Side-chain replacements in a minibinder against a Sphingomonas DUF3887 domain-containing protein

A lone tryptophan marked the site on this Sphingomonas DUF3887 domain-containing protein. It sat on a strand, in a surface made up of both strands and helices.

Target sequence: MRLGLIAVAALTMTTAATGQTAEQGQYASQLRTMLTAVAGGTCPEALMGEGLLKACREQLPQMAPAIKAAGAIQSVKLDKAQDANGQRYEKYTVSFASGKPSTWVIGGLKDGRFEAVYSLGD

Starting 64-residue minibinder: DDPLPYALVSANPEIRAEAYLKFVPREEAIKRVKSMIKSIEEKGLKKKYSFLYKNLKELLKELE

The predicted pose of the binder on its target:
Amino acid sequence: MRLGLIAVAALTMTTAATGQTAEQGQYASQLRTMLTAVAGGTCPEALMGEGLLKACREQLPQMAPAIKAAGAIQSVKLDKAQDANGQRYEKYTVSFASGKPSTWVIGGLKDGRFEAVYSLGD
Amino acid sequence: DDPLPYALVSANPEIRAEAYLKFVPREEAIKRVKSMIKSIEEKGLKKKYSFLYKNLKELLKELE
């Protein structure tokens, strides 16, 4: 007589993303590595094409103290990815321990090295 | 504080402009770049930031 309802509790855990990125794009770790190295006063040759490396070295005296003052990188979050003339560019919001965010574009990957990394000035 | 922006660029000016425009509307991009150039000029920083200044001038030419 009377049908009992059997509720099967499917435990779906919506975990807050812990330590890992949900959608990082392709260049998040390399961008973090570059910014960390520049804050420490070096331009990482393994990640930078010759033109980018020259640009990094010429700007290093001004860039290194500025990025170091922002503090440790807390997150590198992909905003958008775009292609331009057959080259992939990715835009990230980088959050620093100081609470100051900044927006960076990284792209032009060739043979493991990037041709362009720049801040959008925000 | 109003720190100057930083740019590390090796791509030619056409590629830089196209990449910028994927993320910023053309009219706003022109406005931002002109403002940065003007700030460098008004503060007498062209020599200190000569690489950045040159890159911004090239980018503006491609955007206009």

Every structure and every effect on binding described here was computed rather than measured. Each candidate made several binder replacements in the parent sequence, meaning the best design up to that point.

Carrying L8->K in its strand and R16->G and F23->Y in its first helix, the binder was predicted to bind worse than the starting design. Neither could be placed reliably on the target, so no contact explained the difference.

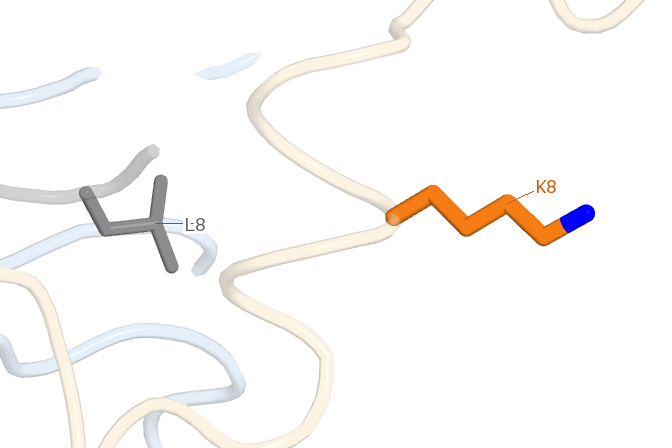
L8->K, with the old binder overlaid on the new pose, the old side chain gray and the new orange; target residues, blue in close-ups, were too distant to draw. Only one of the repeated predictions is pictured each time, with dashes for its possible hydrogen bonds; the text follows the consensus of the predictions, so the two can differ.

A19->F in the first helix and R32->W in the second produced predicted binding about equal to the parent sequence's. F19 lay against target A84 and Y89, and W32 against target L120 and G121, but these aromatic contacts brought no clear advantage and were not kept.

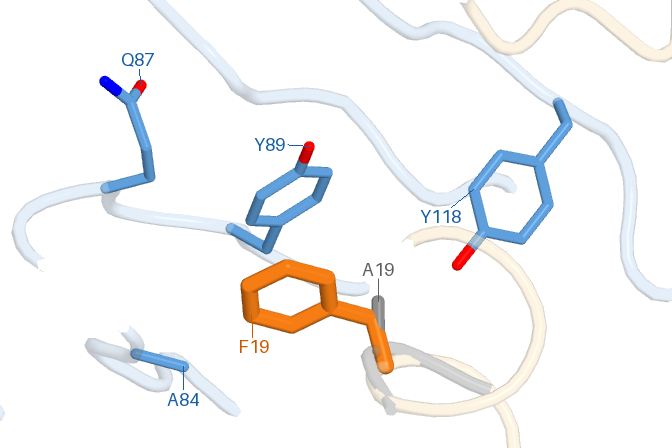
A19->F beside target A84, Q87, Y89 and Y118.

Once Y6->F in the opening loop and A7->M and L8->F in the strand were introduced, the design became a far tighter binder in the model. M7 settled among target L52, C56, M63 and V117, a nonpolar pocket suited to flexible methionine. F6 met target Y118 and hydrogen-bonded through its backbone to target Q59, while F8 only grazed the surface. Burying hydrophobic surface probably helped, and the candidate became the parent sequence.

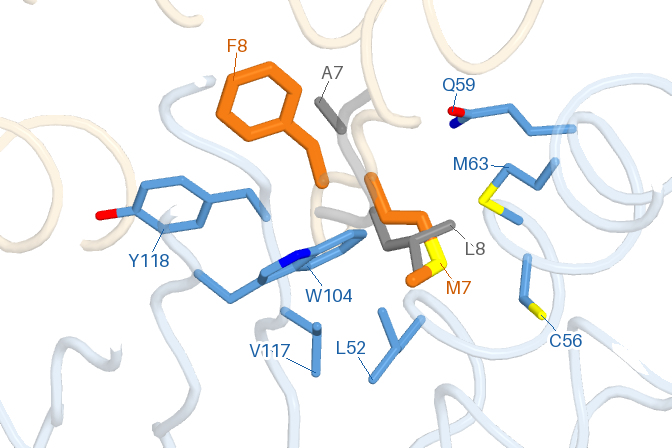
L8->F and A7->M with target L52, C56, M63, W104 and V117.

With D2->E in the opening loop, M7->P and V9->F in the strand and A17->L in the first helix, affinity was expected to decrease. The pose shifted, bringing P7 and F9 against target M63 and W104, while the binder's F6 and K22 lost hydrogen bonds to target Q59 and K80. E2 and L17 found no lasting partner, and the parent sequence stood.

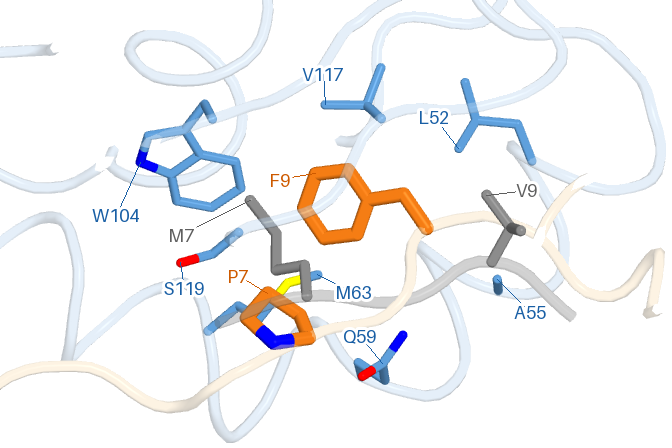
M7->P and V9->F near target M63, W104, V117 and S119, with the old binder overlaid on the new pose.

Carrying L4->F in the opening loop and R32->D, the binder was severely impaired in predicted binding and had no dependable pose. L4 had rested on target S102, and R32 had hydrogen-bonded to the backbone of target L120. A short, acidic aspartate could hardly supply that bond, though the bulkier F4 may also have interfered.

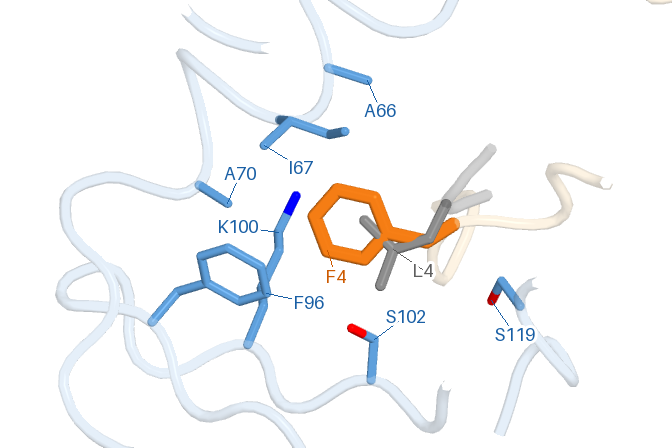
L4->F with target A66, I67, F96 and S102.

The candidate with P5->S, V9->Y, E18->N and F23->L was predicted to bind far worse than the parent sequence, and its placement became uncertain. All four original residues had made contact: P5 with target M63, V9 with target E115 and A116, E18 with target A84 and N85, and F23 with a broad patch around target Y89 and V105. No single loss could be blamed.

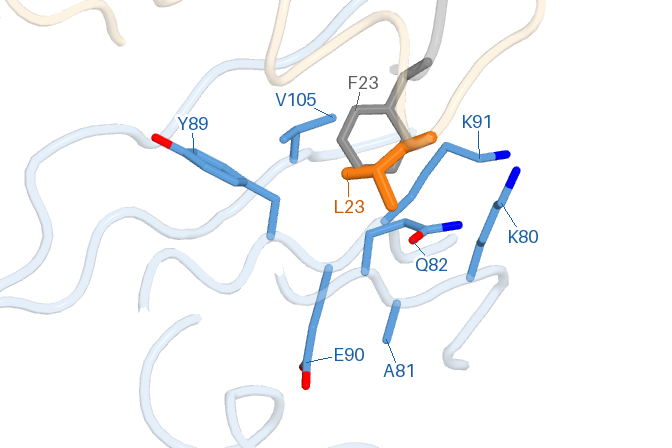
F23->L against target K80, Q82, Y89, K91 and V105.

S10->H in the strand, A19->Y and the loop replacement Y49->N produced much looser modelled binding, with no settled pose. A19 had fitted against target Y89, while Y49 had lain along target E58 and Q59 and hydrogen-bonded to target Q62. Losing that ring's reach, or adding bulk at the other two positions, may have unseated the binder.

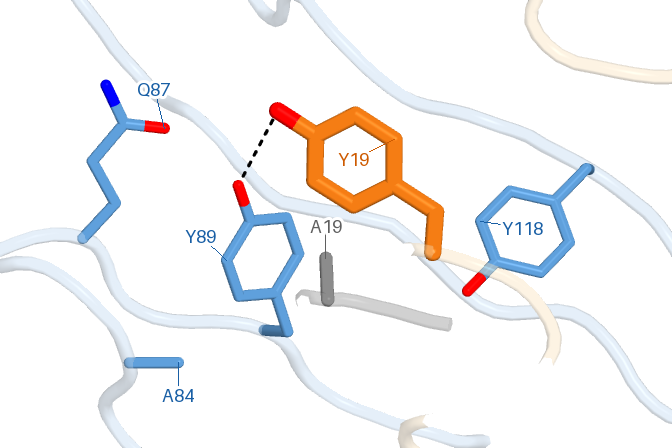
A19->Y beside target A84, Q87, Y89 and Y118.

Once D2->A and V9->L were introduced, the design became a weaker binder by prediction. Position 2 had hardly engaged the target. Position 9 moved from target E115 and A116 to Y118, and although the binder's Y20 gained hydrogen bonds, its I15 and E18 lost packing against target N85 and A84. The exchange was apparently unfavorable.

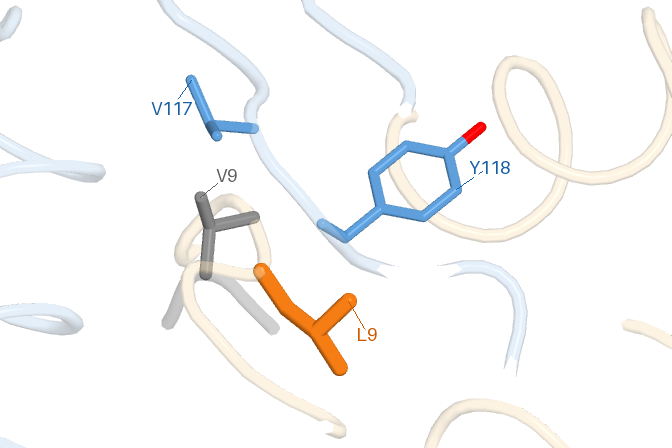
V9->L near target V117 and Y118, with the old binder overlaid on the new pose.

With A19->F and F23->M, predicted affinity fell. F19 kept target Y89 and added A116, and M23 covered much of the old phenylalanine's patch but not target Q82. Hydrogen bonds to target E58 and Q59 also disappeared. A flexible chain may have been a poor substitute for a flat ring, though this was not tested alone.

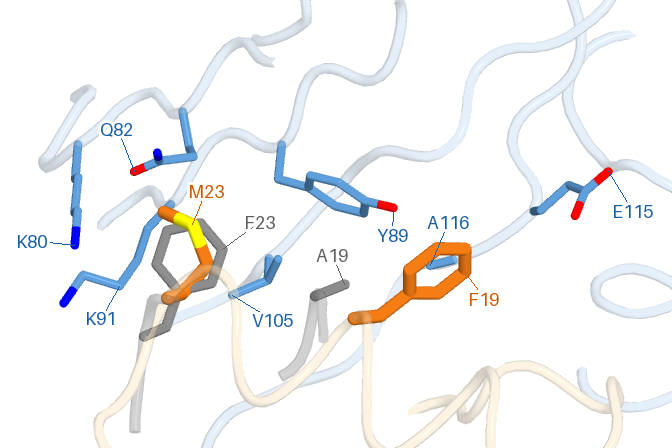
F23->M and A19->F with target K80, Q82, Y89, V105 and A116.

Carrying I15->M and E18->F in the first helix and F51->W in the third, the binder was greatly impaired in computed binding and could not be positioned with confidence. I15 and E18 had held the target loop at N85, and phenylalanine could not reproduce glutamate's hydrogen bond. Tryptophan may also have been too large where F51 had met target G51, K54 and A55.

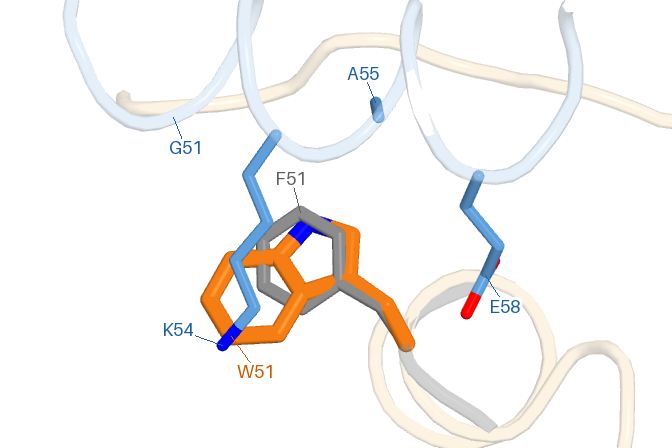
F51->W near target G51, K54, A55 and E58, with the variant overlaid on the earlier pose.

Carrying S10->G, R16->V, A19->S and F51->Y, the binder was predicted to bind better than the parent sequence. V16 reached target Y118, whereas arginine had made no stable contact. S19 stayed against target Y89, and its small hydroxyl group added a hydrogen bond to target Y118. G10 touched only lightly, and Y51 kept most of the old ring's contacts. The closer hold on target Y118 was a plausible cause, and all four replacements were carried forward.

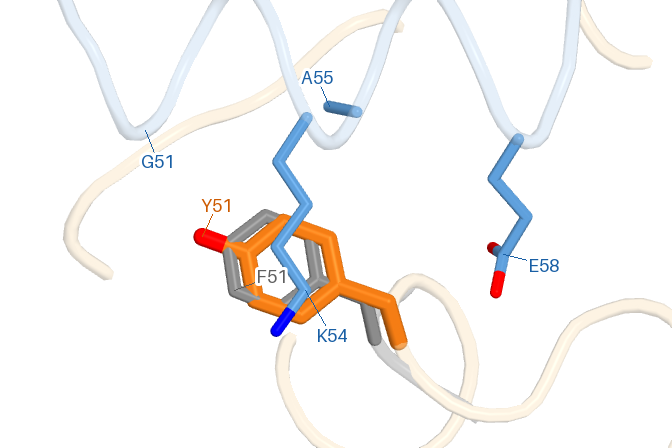
F51->Y beside target G51, K54, A55 and E58.

P3->E in the opening loop and V9->F, compared with this new parent sequence, produced tighter predicted binding. Position 3 stayed off the interface. Where valine had only brushed the target, F9 leaned on target L120 and hydrogen-bonded through its backbone to target Q59. The binder's G10 now paired backbone to backbone with target V117, suggesting a better seated strand. Both replacements were kept. V9->F had earlier belonged to a losing candidate, so its companions probably mattered.

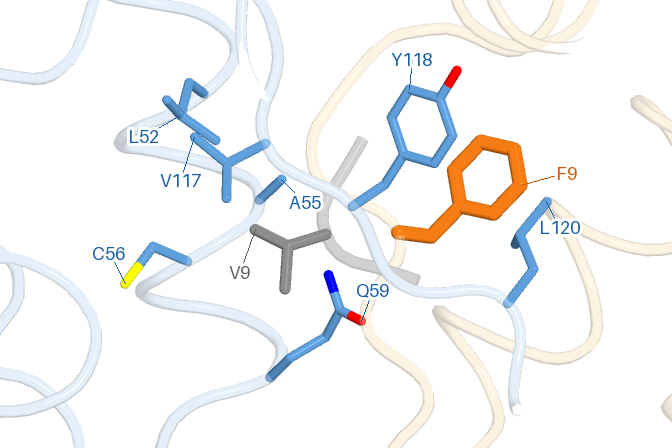
V9->F with target L52, Q59, V117, Y118 and L120.

With M36->R in the second helix, Y49->F and L59->A in the third helix, affinity was expected to drop. F49 retained contact with target Q62, but R36 only skimmed target L120, where methionine had packed, and A59 lost a faint contact with the same leucine. Thinner nonpolar cover there was a possible cost.

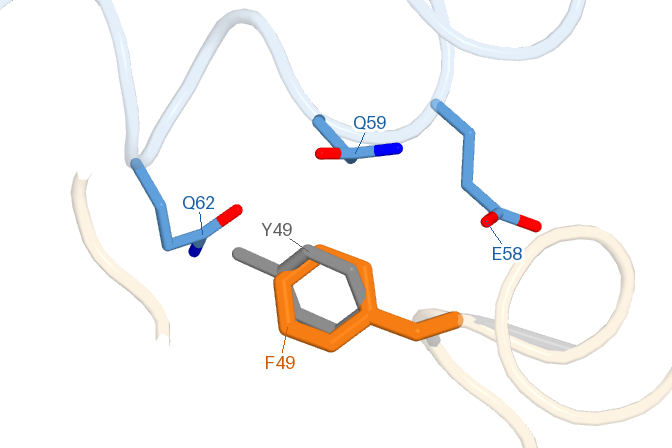
Y49->F near target E58, Q59 and Q62, with the old binder overlaid on the new pose.

Carrying F6->S, F23->Y and M36->V, the binder was impaired in predicted binding. In the parent sequence, F6 by now filled a hydrophobic patch at target A66, I67, A70 and F96, with backbone hydrogen bonds to target S119 and G121. Serine gave these up, and the shorter V36 scarcely reached target L120. A new hydrogen bond from Y23 to the backbone of target Y89 evidently did not compensate.

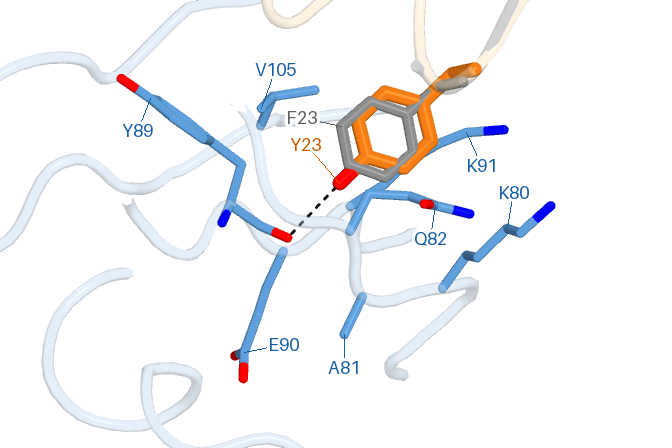
F23->Y against target K80, Q82, Y89, K91 and V105.

The candidate with F6->E, F8->L and F23->Y bound worse than the parent sequence in the model. F8 had come to occupy the pocket lined by target L52, C56, M63, W104 and V117, and the smaller leucine packed only against M63 and W104 there. Charged E6 lost the ring's hydrophobic contacts, while Y23 again hydrogen-bonded to the target backbone. Underfilling both nonpolar sites was the likeliest explanation.

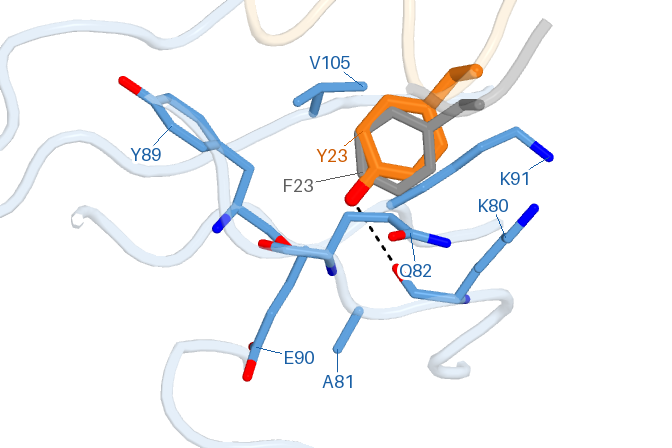
F23->Y with target K80, A81, Q82, Y89 and E90.

M7->I, V16->F, R32->S and Y51->F produced looser computed binding. Position 7 was by now peripheral, and F16 and F51 kept their predecessors' partners. The clearest loss was at position 32, where serine, lacking arginine's length and charge, reached neither the backbone of target G121 nor the acidic target D122.

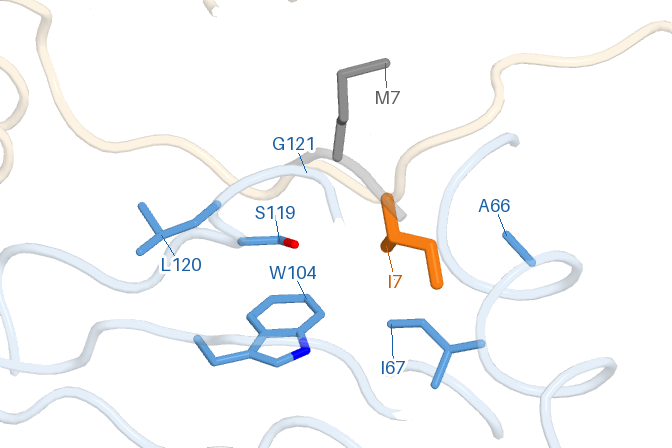
M7->I near target W104, S119, L120 and G121.

Once G10->S, S19->A and the loop replacement K46->E were introduced, the design was predicted to become a much weaker binder. S10 lost glycine's backbone pairing with target V117, perhaps because this pose left little room for a side chain. A19 lacked serine's hydroxyl, though its backbone hydrogen-bonded to target Y118. Position 46 made no lasting contact in either form.

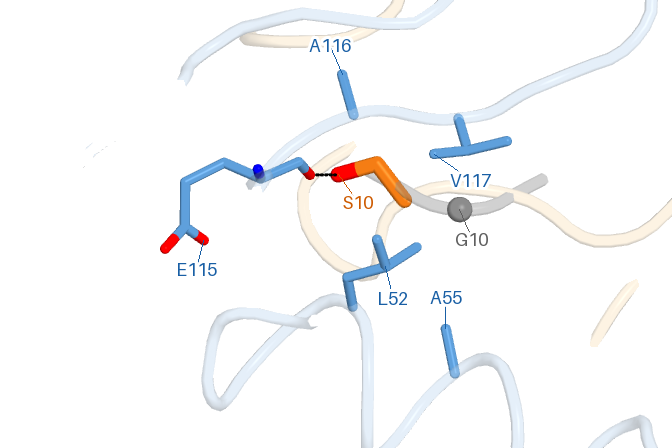
G10->S beside target L52, A55, E115, A116 and V117.

With K22->G in the first helix, M36->I and Y51->F, affinity was expected to stay about level. G22 gave up lysine's packing but kept the backbone hydrogen bond to target Q82. I36 still covered target L120, and F51 met target A55, E58 and Q59 as tyrosine had, suggesting that the hydroxyl was dispensable. The parent sequence was retained.

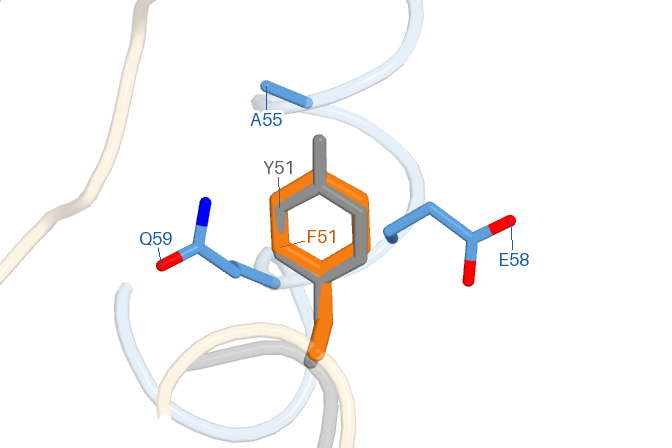
Y51->F against target A55, E58 and Q59.

Carrying K22->E and F23->Y, the binder was heavily impaired in predicted binding relative to the parent sequence. E22 lost the hydrogen bond to target Q82 and contact with target D83, whose negative charge may have repelled it. Y23 hydrogen-bonded to the backbone of target Y89 but left target A81 and E90, and the binder's F9 lost its bond to target Q59.

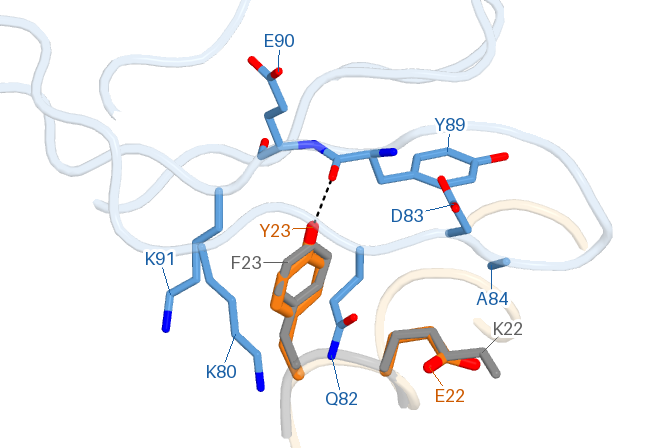
F23->Y and K22->E with target K80, Q82, D83, Y89 and E90.

The best design overall was the candidate that added P3->E and V9->F to the inherited Y6->F, A7->M, L8->F, S10->G, R16->V, A19->S and F51->Y. Its interface was modelled with confidence, and it was predicted to bind far better than the start.

Final sequence: DDELPFMFFGANPEIVAESYLKFVPREEAIKRVKSMIKSIEEKGLKKKYSYLYKNLKELLKELE

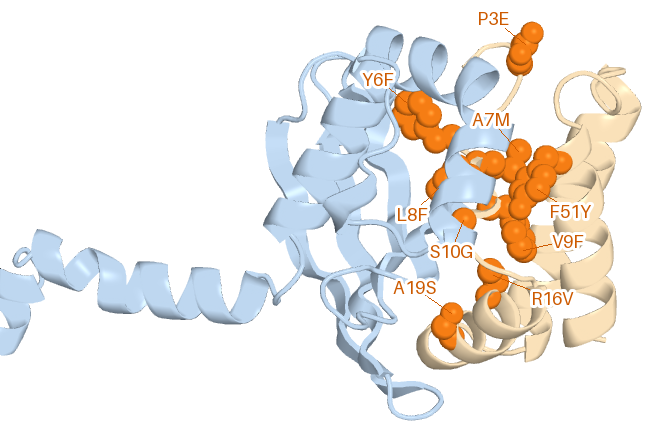
The final complex, with the target pale blue, the binder pale orange and side chains that differ from the start as orange spheres.

No replacement was tested alone, so preferences at single positions remained inferences. The predictions favored a binder strand paired with the target backbone at V117 and S119, with glycine at binder position 10 and phenylalanines as anchors: F6 against target I67 and F96, F8 in the pocket at target W104, and F9 on target L120. In the first helix they favored V16 and a small, polar S19 at target Y118, with F23 spread over target Y89 and its neighbors. Support came from a long, basic R32 near target D122, a nonpolar residue such as methionine or isoleucine at 36, and phenylalanine or tyrosine at 51.

The predictions disfavored candidates with small polar or charged residues at binder position 6, a smaller side chain at 8, serine at 10 once the strand had paired, an acid at 22 or a short residue at 32. Every candidate that replaced the binder's F23, even with tyrosine, was predicted to bind worse.